Fitting a helical minibinder to a putative nickel-responsive regulator

An open beta sheet poses a chemical problem: a binder must cover its nonpolar side chains while leaving the neighbouring polar groups with partners or access to water. Here the sheet belongs to a putative bacterial nickel-responsive regulator, and the binder has 73 residues and two helices.

Target sequence: MHVHGHERDGAAAPAENRPDLANAKAEPSDTAADELARFSVAVPEGLLRAFDAQTARRGDTVNRSEALRDLMRASLVADEQRTPDVQVIGSLTMIYDHHTGDLTRRLDEIQHDYTAEIVSTMHVHLDHHNCLEILALKGQGARVYELADKLLGLRGVAHGELTCAATGKSLGR

Starting binder sequence: QEFDFEKDYKEFLRRFKRLFEEFKEDLSSGNSDEAEEEAEAAEEVMEEAIKTFRRFLQIFEAEQKKKKKRRKQ

Computed backbone of the complex, before any changes:
Amino acid sequence: MHVHGHERDGAAAPAENRPDLANAKAEPSDTAADELARFSVAVPEGLLRAFDAQTARRGDTVNRSEALRDLMRASLVADEQRTPDVQVIGSLTMIYDHHTGDLTRRLDEIQHDYTAEIVSTMHVHLDHHNCLEILALKGQGARVYELADKLLGLRGVAHGELTCAATGKSLGR
Amino acid sequence: QEFDFEKDYKEFLRRFKRLFEEFKEDLSSGNSDEAEEEAEAAEEVMEEAIKTFRRFLQIFEAEQKKKKKRRKQ
């Protein structure tokens, strides 16, 4: 199957060069791999403009591709730092619209898989649609961060943040 | 029924602090060095979490005022 995207008018040209089939192979490569994967994403125009403006403030030599790669690297580094193999105490705070699709059911299903780590919860109805939920957490760091990633990644969670401290260590201070 | 920051935050904060005090008491039942370290971590987490949800509630309240202005003529 070949792409016929050759139209060069004022319309958005597809920026993708699809790898041969849906997914490029993602190997754990070092810097010597150098081969670039190409992909395309749909983003709201306002979000993209704000991102590009932020990127431009970093200097003329940083383009969108470099900015995205920097974010990907930073996310992976942060993920390693956030999933230590130690015991942690945590608090997860979320605001969500409980009328969003199946959100409440999904929240319940995920939390059910982490009952050992969820020590207590607090729910506050902010209005007819929105809840504030706070989870008090204790457990292995990998498990606590995994729970937070699953919950905060759900559609309908408008605001969310995990606060953690390892036992005997201060949180991010 | 709706949360009002001026009227409800003080009680909300009291409930949250009680939740974490009970949490800390459960952690300390063993009276070990580990329990003491966990209680210290819980206190730090509580203090940082208060800053987080105060910020979230203020943002949420501002967002709701914008929505109400759009619905009122």

All structures and outcomes here come from computation, and none is measured in an experiment.

The target presents a nonpolar stretch running through Ile89, Ala136, Ile134, Met122 and Leu126, bordered by charged Lys138 and Glu161. Each swap changes a binder residue in the working design, meaning the best design so far, which is initially the starting sequence.

Val45Ile + Phe60Met comes out far behind in the prediction. Originally, Val45 nestles among target Ile89, Gly90, Ser91, Cys164 and Ala165, while Phe60 covers target Ile95, Leu126 and Asn130. Isoleucine may crowd a snug site, but the variant cannot be placed reliably, so its contacts offer no test of that idea.

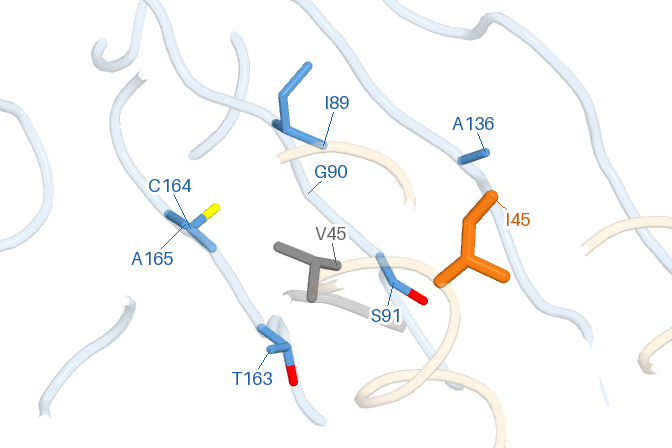
Val45Ile, overlaid on the earlier pose near target Ile89, Ser91 and Cys164, with the old side chain gray, the new one orange and target residues blue. Here and below, any dashes link polar atoms that lie close in one sampled model; the text goes by what most predictions agree on, which may be fewer bonds.

Arg15Met + Leu19Met comes out ahead in the prediction. On the first helix, position 15 keeps its contact with target Met122, and position 19 now reaches that residue as well as target Ser120. Flexible, uncharged methionines plausibly fit this patch better, though their contributions cannot be separated. Both swaps enter the working design.

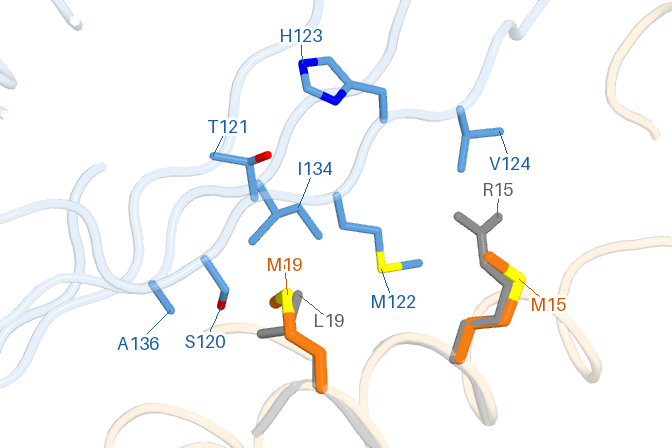
Arg15Met + Leu19Met beside target Ser120, Met122 and Ile134.

With Phe23Ala + Ala49Arg, the prediction falls far behind the working design. Alanine removes a ring that lies against target Ile89, Val119, Ala136 and Lys138, and arginine puts bulk and charge where Ala49 only grazes target Ser91. Either could be disruptive, but no dependable model of the new complex emerges.

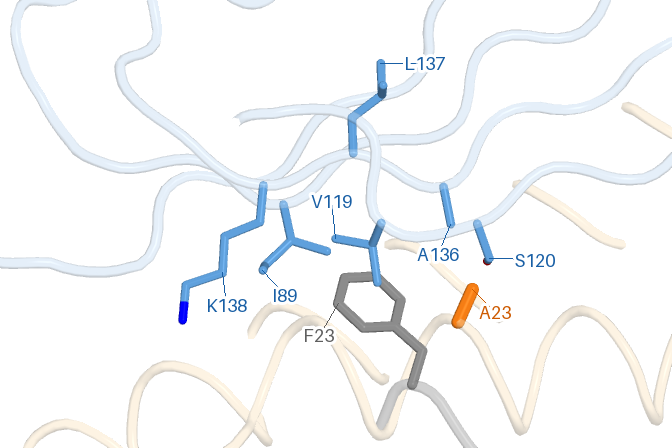
Phe23Ala, overlaid on the earlier pose near target Ile89, Val119, Ala136 and Lys138.

Phe3Ala + Glu38Asp comes out behind. In the binder's opening loop, Phe3 rests against target Leu126 and shares a backbone hydrogen bond with it, and alanine keeps neither interaction. On the second helix, the shorter Asp38 retains the salt bridge to target Lys138 but loses touch with target Thr167. The cost could arise at either site.

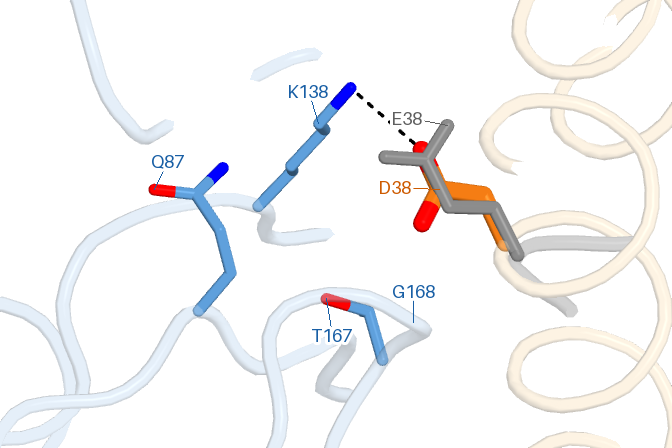
Glu38Asp with target Lys138 and Thr167.

The prediction puts Phe16Ile + Glu48Asp about level with the working design, so neither swap is kept. Ile16 still meets target Met122 and Ile134, and Asp48 still meets target Thr163. Position 16 apparently can do its job with a nonpolar side chain that is not aromatic.

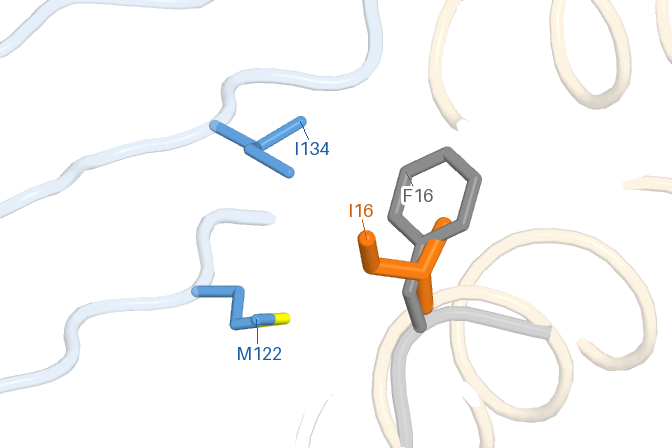
Phe16Ile with target Met122 and Ile134.

Phe20Asn + Arg55His lands far behind in the prediction. The first helix loses a ring seated on target Ser91 and Ala136, and the second loses a salt bridge to target Glu161. Neither replacement holds a lasting contact, probably because asparagine is small and polar, while histidine is shorter than arginine and mostly uncharged.

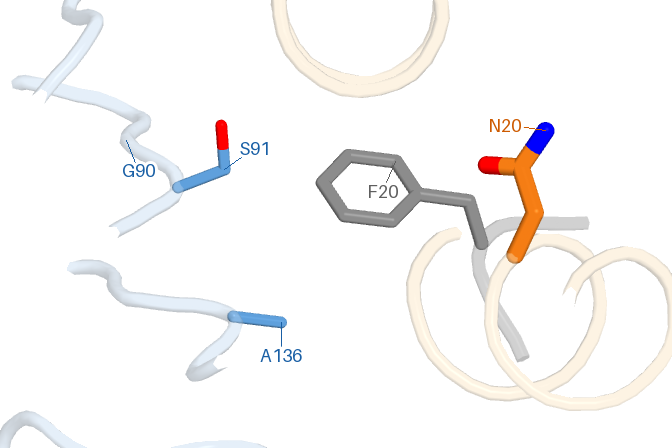
Phe20Asn near target Gly90, Ser91 and Ala136.

Phe16Asn + Phe60Met also comes out far behind. Unlike isoleucine, asparagine at position 16 gives up target Met122 and Ile134, as might be expected of an amide facing greasy side chains. Met60 keeps target Ile95 and Asn130 but loses Leu126, so both helices surrender some packing.

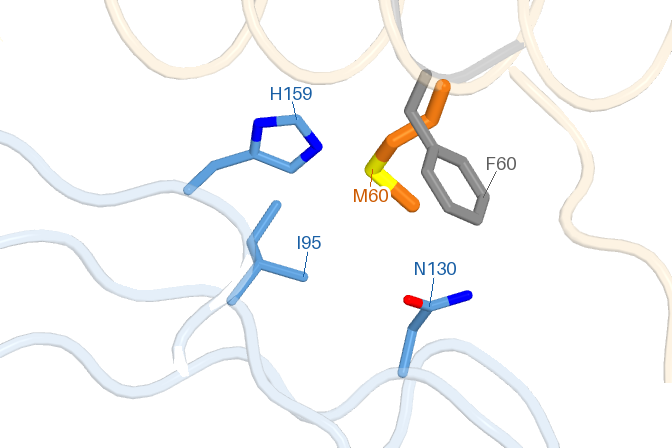
Phe60Met near target Ile95, Asn130 and His159, with the old binder overlaid on the new pose.

For Phe3Glu + Phe16His, the prediction is again far behind. Glu3 lets go of target Leu126, and His16 retains target Ile134 but not Met122. A polar ring seems a poor substitute on this nonpolar patch, although the loop swap may share the blame.

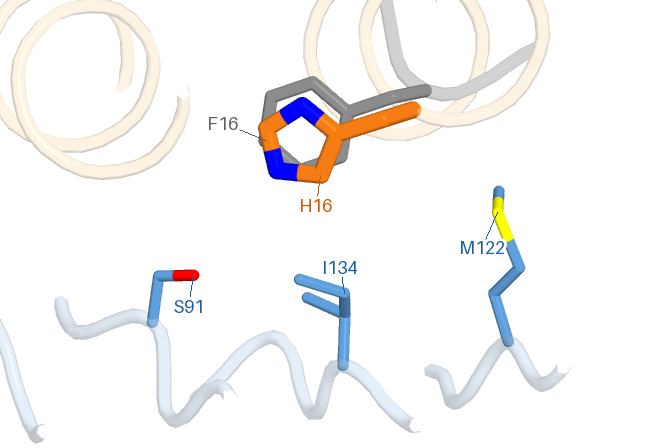
Phe16His beside target Ser91, Met122 and Ile134.

Met19Asp + Phe56Lys comes out roughly even and is not carried forward. Asp19 loses target Ser120 and only brushes Met122. Phe56 spans target Thr93, Ile95 and His159 through Glu161, whereas lysine lies along Thr93 and His159 and forms a salt bridge with Glu161. That new charge pair may offset the lost packing.

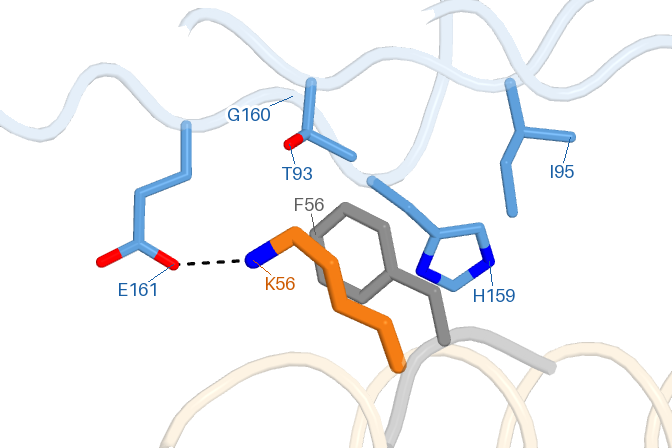
Phe56Lys among target Thr93, Ile95, His159 and Glu161.

Phe56Leu + Phe60Tyr leaves the prediction about unchanged, and the working design stands. The smaller Leu56 keeps target Thr93, His159 and Gly160 but loses Ile95 and Glu161. Tyr60 preserves the old ring's contacts and adds a hydrogen bond to target Asp127. The gain and loss may cancel, or both may be minor.

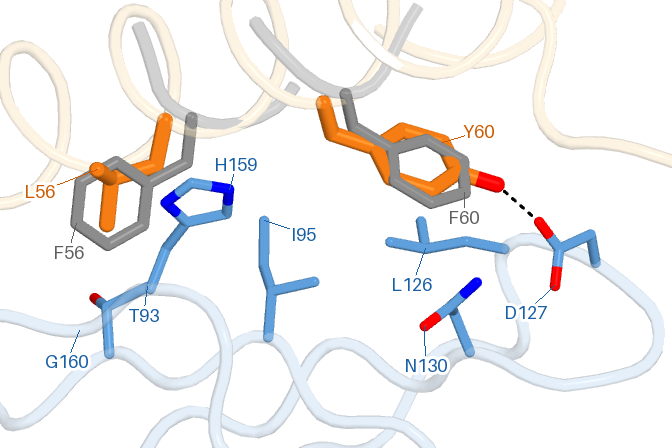
Phe56Leu + Phe60Tyr with target Thr93, Ile95, Leu126, Asp127 and His159.

Asp8Lys + Phe12Ala comes out ahead in the prediction. Asp8 has no stable partner, but the longer lysine hydrogen-bonds to the backbone of target His125 and leans on target Leu126. Ala12 gives up most of the ring's packing against target Met122, Val124, Leu132 and Ile134. Meanwhile, binder Glu11 reaches target Val124 and binder Met19 reaches target Ile134 and Ala136, although binder Phe3 loses its backbone hydrogen bond. Removing the ring may let the first helix settle differently, but neither swap can be credited alone. Both join the working design.

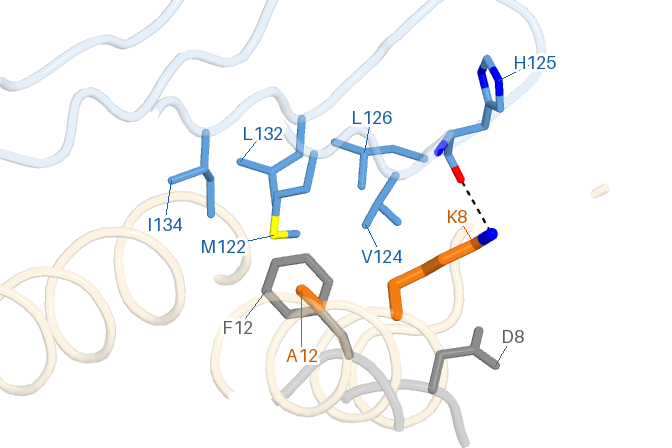
Asp8Lys + Phe12Ala near target Met122, Val124, His125 and Leu126.

Against this updated working design, Phe60Met + Lys68Glu comes out behind. Met60 again fails to reach target Leu126, while position 68 makes no persistent contact with either charge. The missing ring is the likelier cause, though an indirect effect of the charge reversal remains possible.

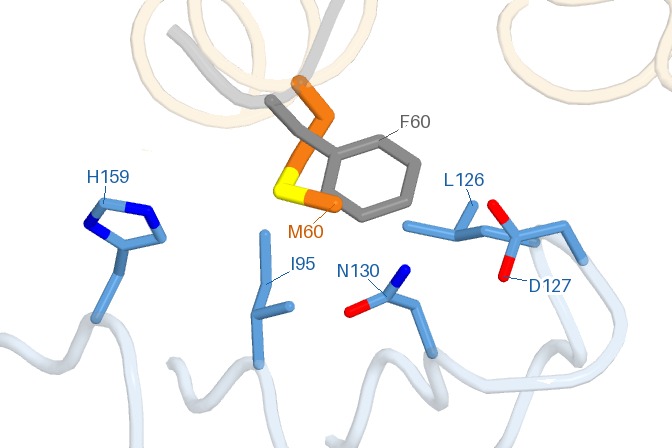
Phe60Met with target Ile95, Leu126 and Asn130.

The prediction places Tyr9Phe + Glu38Asp behind. Phe9 gains a contact with target Leu126 that tyrosine lacks, and Asp38 keeps both target Lys138 and Thr167, so the local contacts do not explain the result. Losses elsewhere, including that between binder Phe16 and target Met122, may matter.

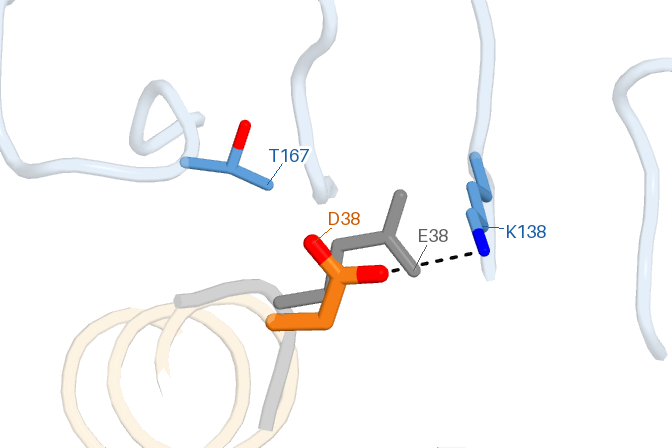
Glu38Asp beside target Lys138 and Thr167.

Tyr9Phe + Glu48Lys likewise comes out behind. Phe9 again picks up target Leu126, and Lys48 settles against target Thr163, which glutamate only skims. However, binder Phe3 loses that same leucine, and binder Lys8 loses its hydrogen bond to target His125. The new contacts may come at the expense of more useful ones.

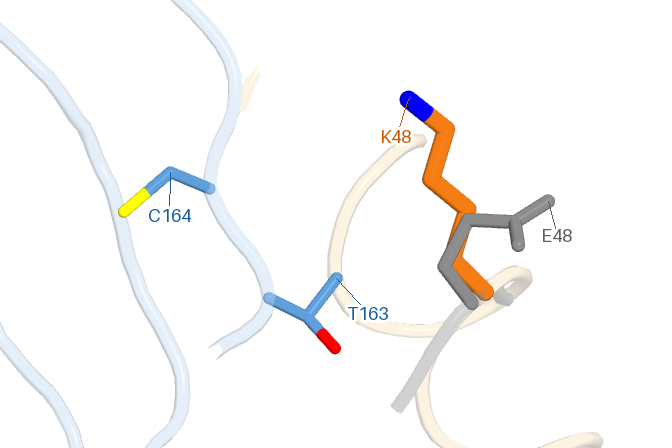
Glu48Lys near target Thr163 and Cys164, with the old binder overlaid on the new pose.

Glu37Gln + Lys51Asp is about level in the prediction and is not adopted. Gln37 loosens the contact with the target loop at Thr167 and Gly168, and position 51 has no regular partner before or after. Neither charge appears important here.

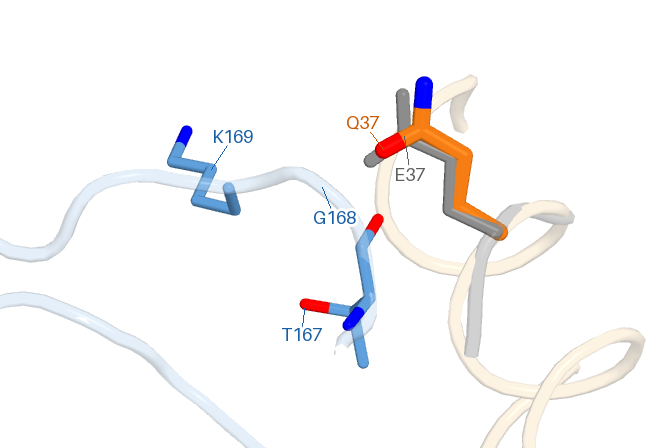
Glu37Gln alongside target Thr167, Gly168 and Lys169.

The best design overall carries Asp8Lys + Phe12Ala + Arg15Met + Leu19Met. It comes out ahead of the start, and its interface is predicted with confidence.

Final binder sequence: QEFDFEKKYKEALRMFKRMFEEFKEDLSSGNSDEAEEEAEAAEEVMEEAIKTFRRFLQIFEAEQKKKKKRRKQ

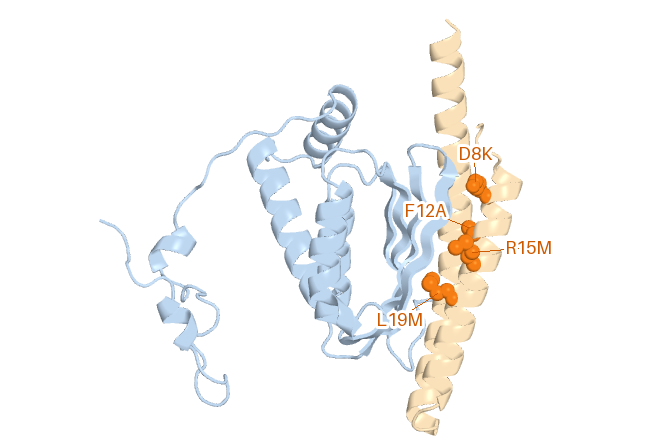
The whole final complex, with the target pale blue, the binder pale orange and the side chains that differ from the start as orange spheres.

For this target, the predictions favor a broad nonpolar face with polar partners at its rim, although paired swaps leave each position's share uncertain. The binder's modelled core uses phenylalanine or isoleucine at 16, phenylalanines at 20 and 23, compact residues at 45 and 49, and an aromatic ring at 60. Methionines at 15 and 19 are favored together near target Met122, as is lysine at 8 paired with alanine at 12. At the rim, binder Phe3 covers target Leu126, while binder Glu38 and Arg55 pair with target Lys138 and Glu161, respectively. Binder positions 19, 37, 51 and 56 show some tolerance in the combinations tried.

The predictions argue against polar residues at binder positions 16 and 20, methionine at 60, removal of the rings at 3 and 23, and extra bulk at 45 and 49. Designs with phenylalanine at 9, aspartate at 38 or histidine at 55 also fall behind, the first of these even though it adds a contact.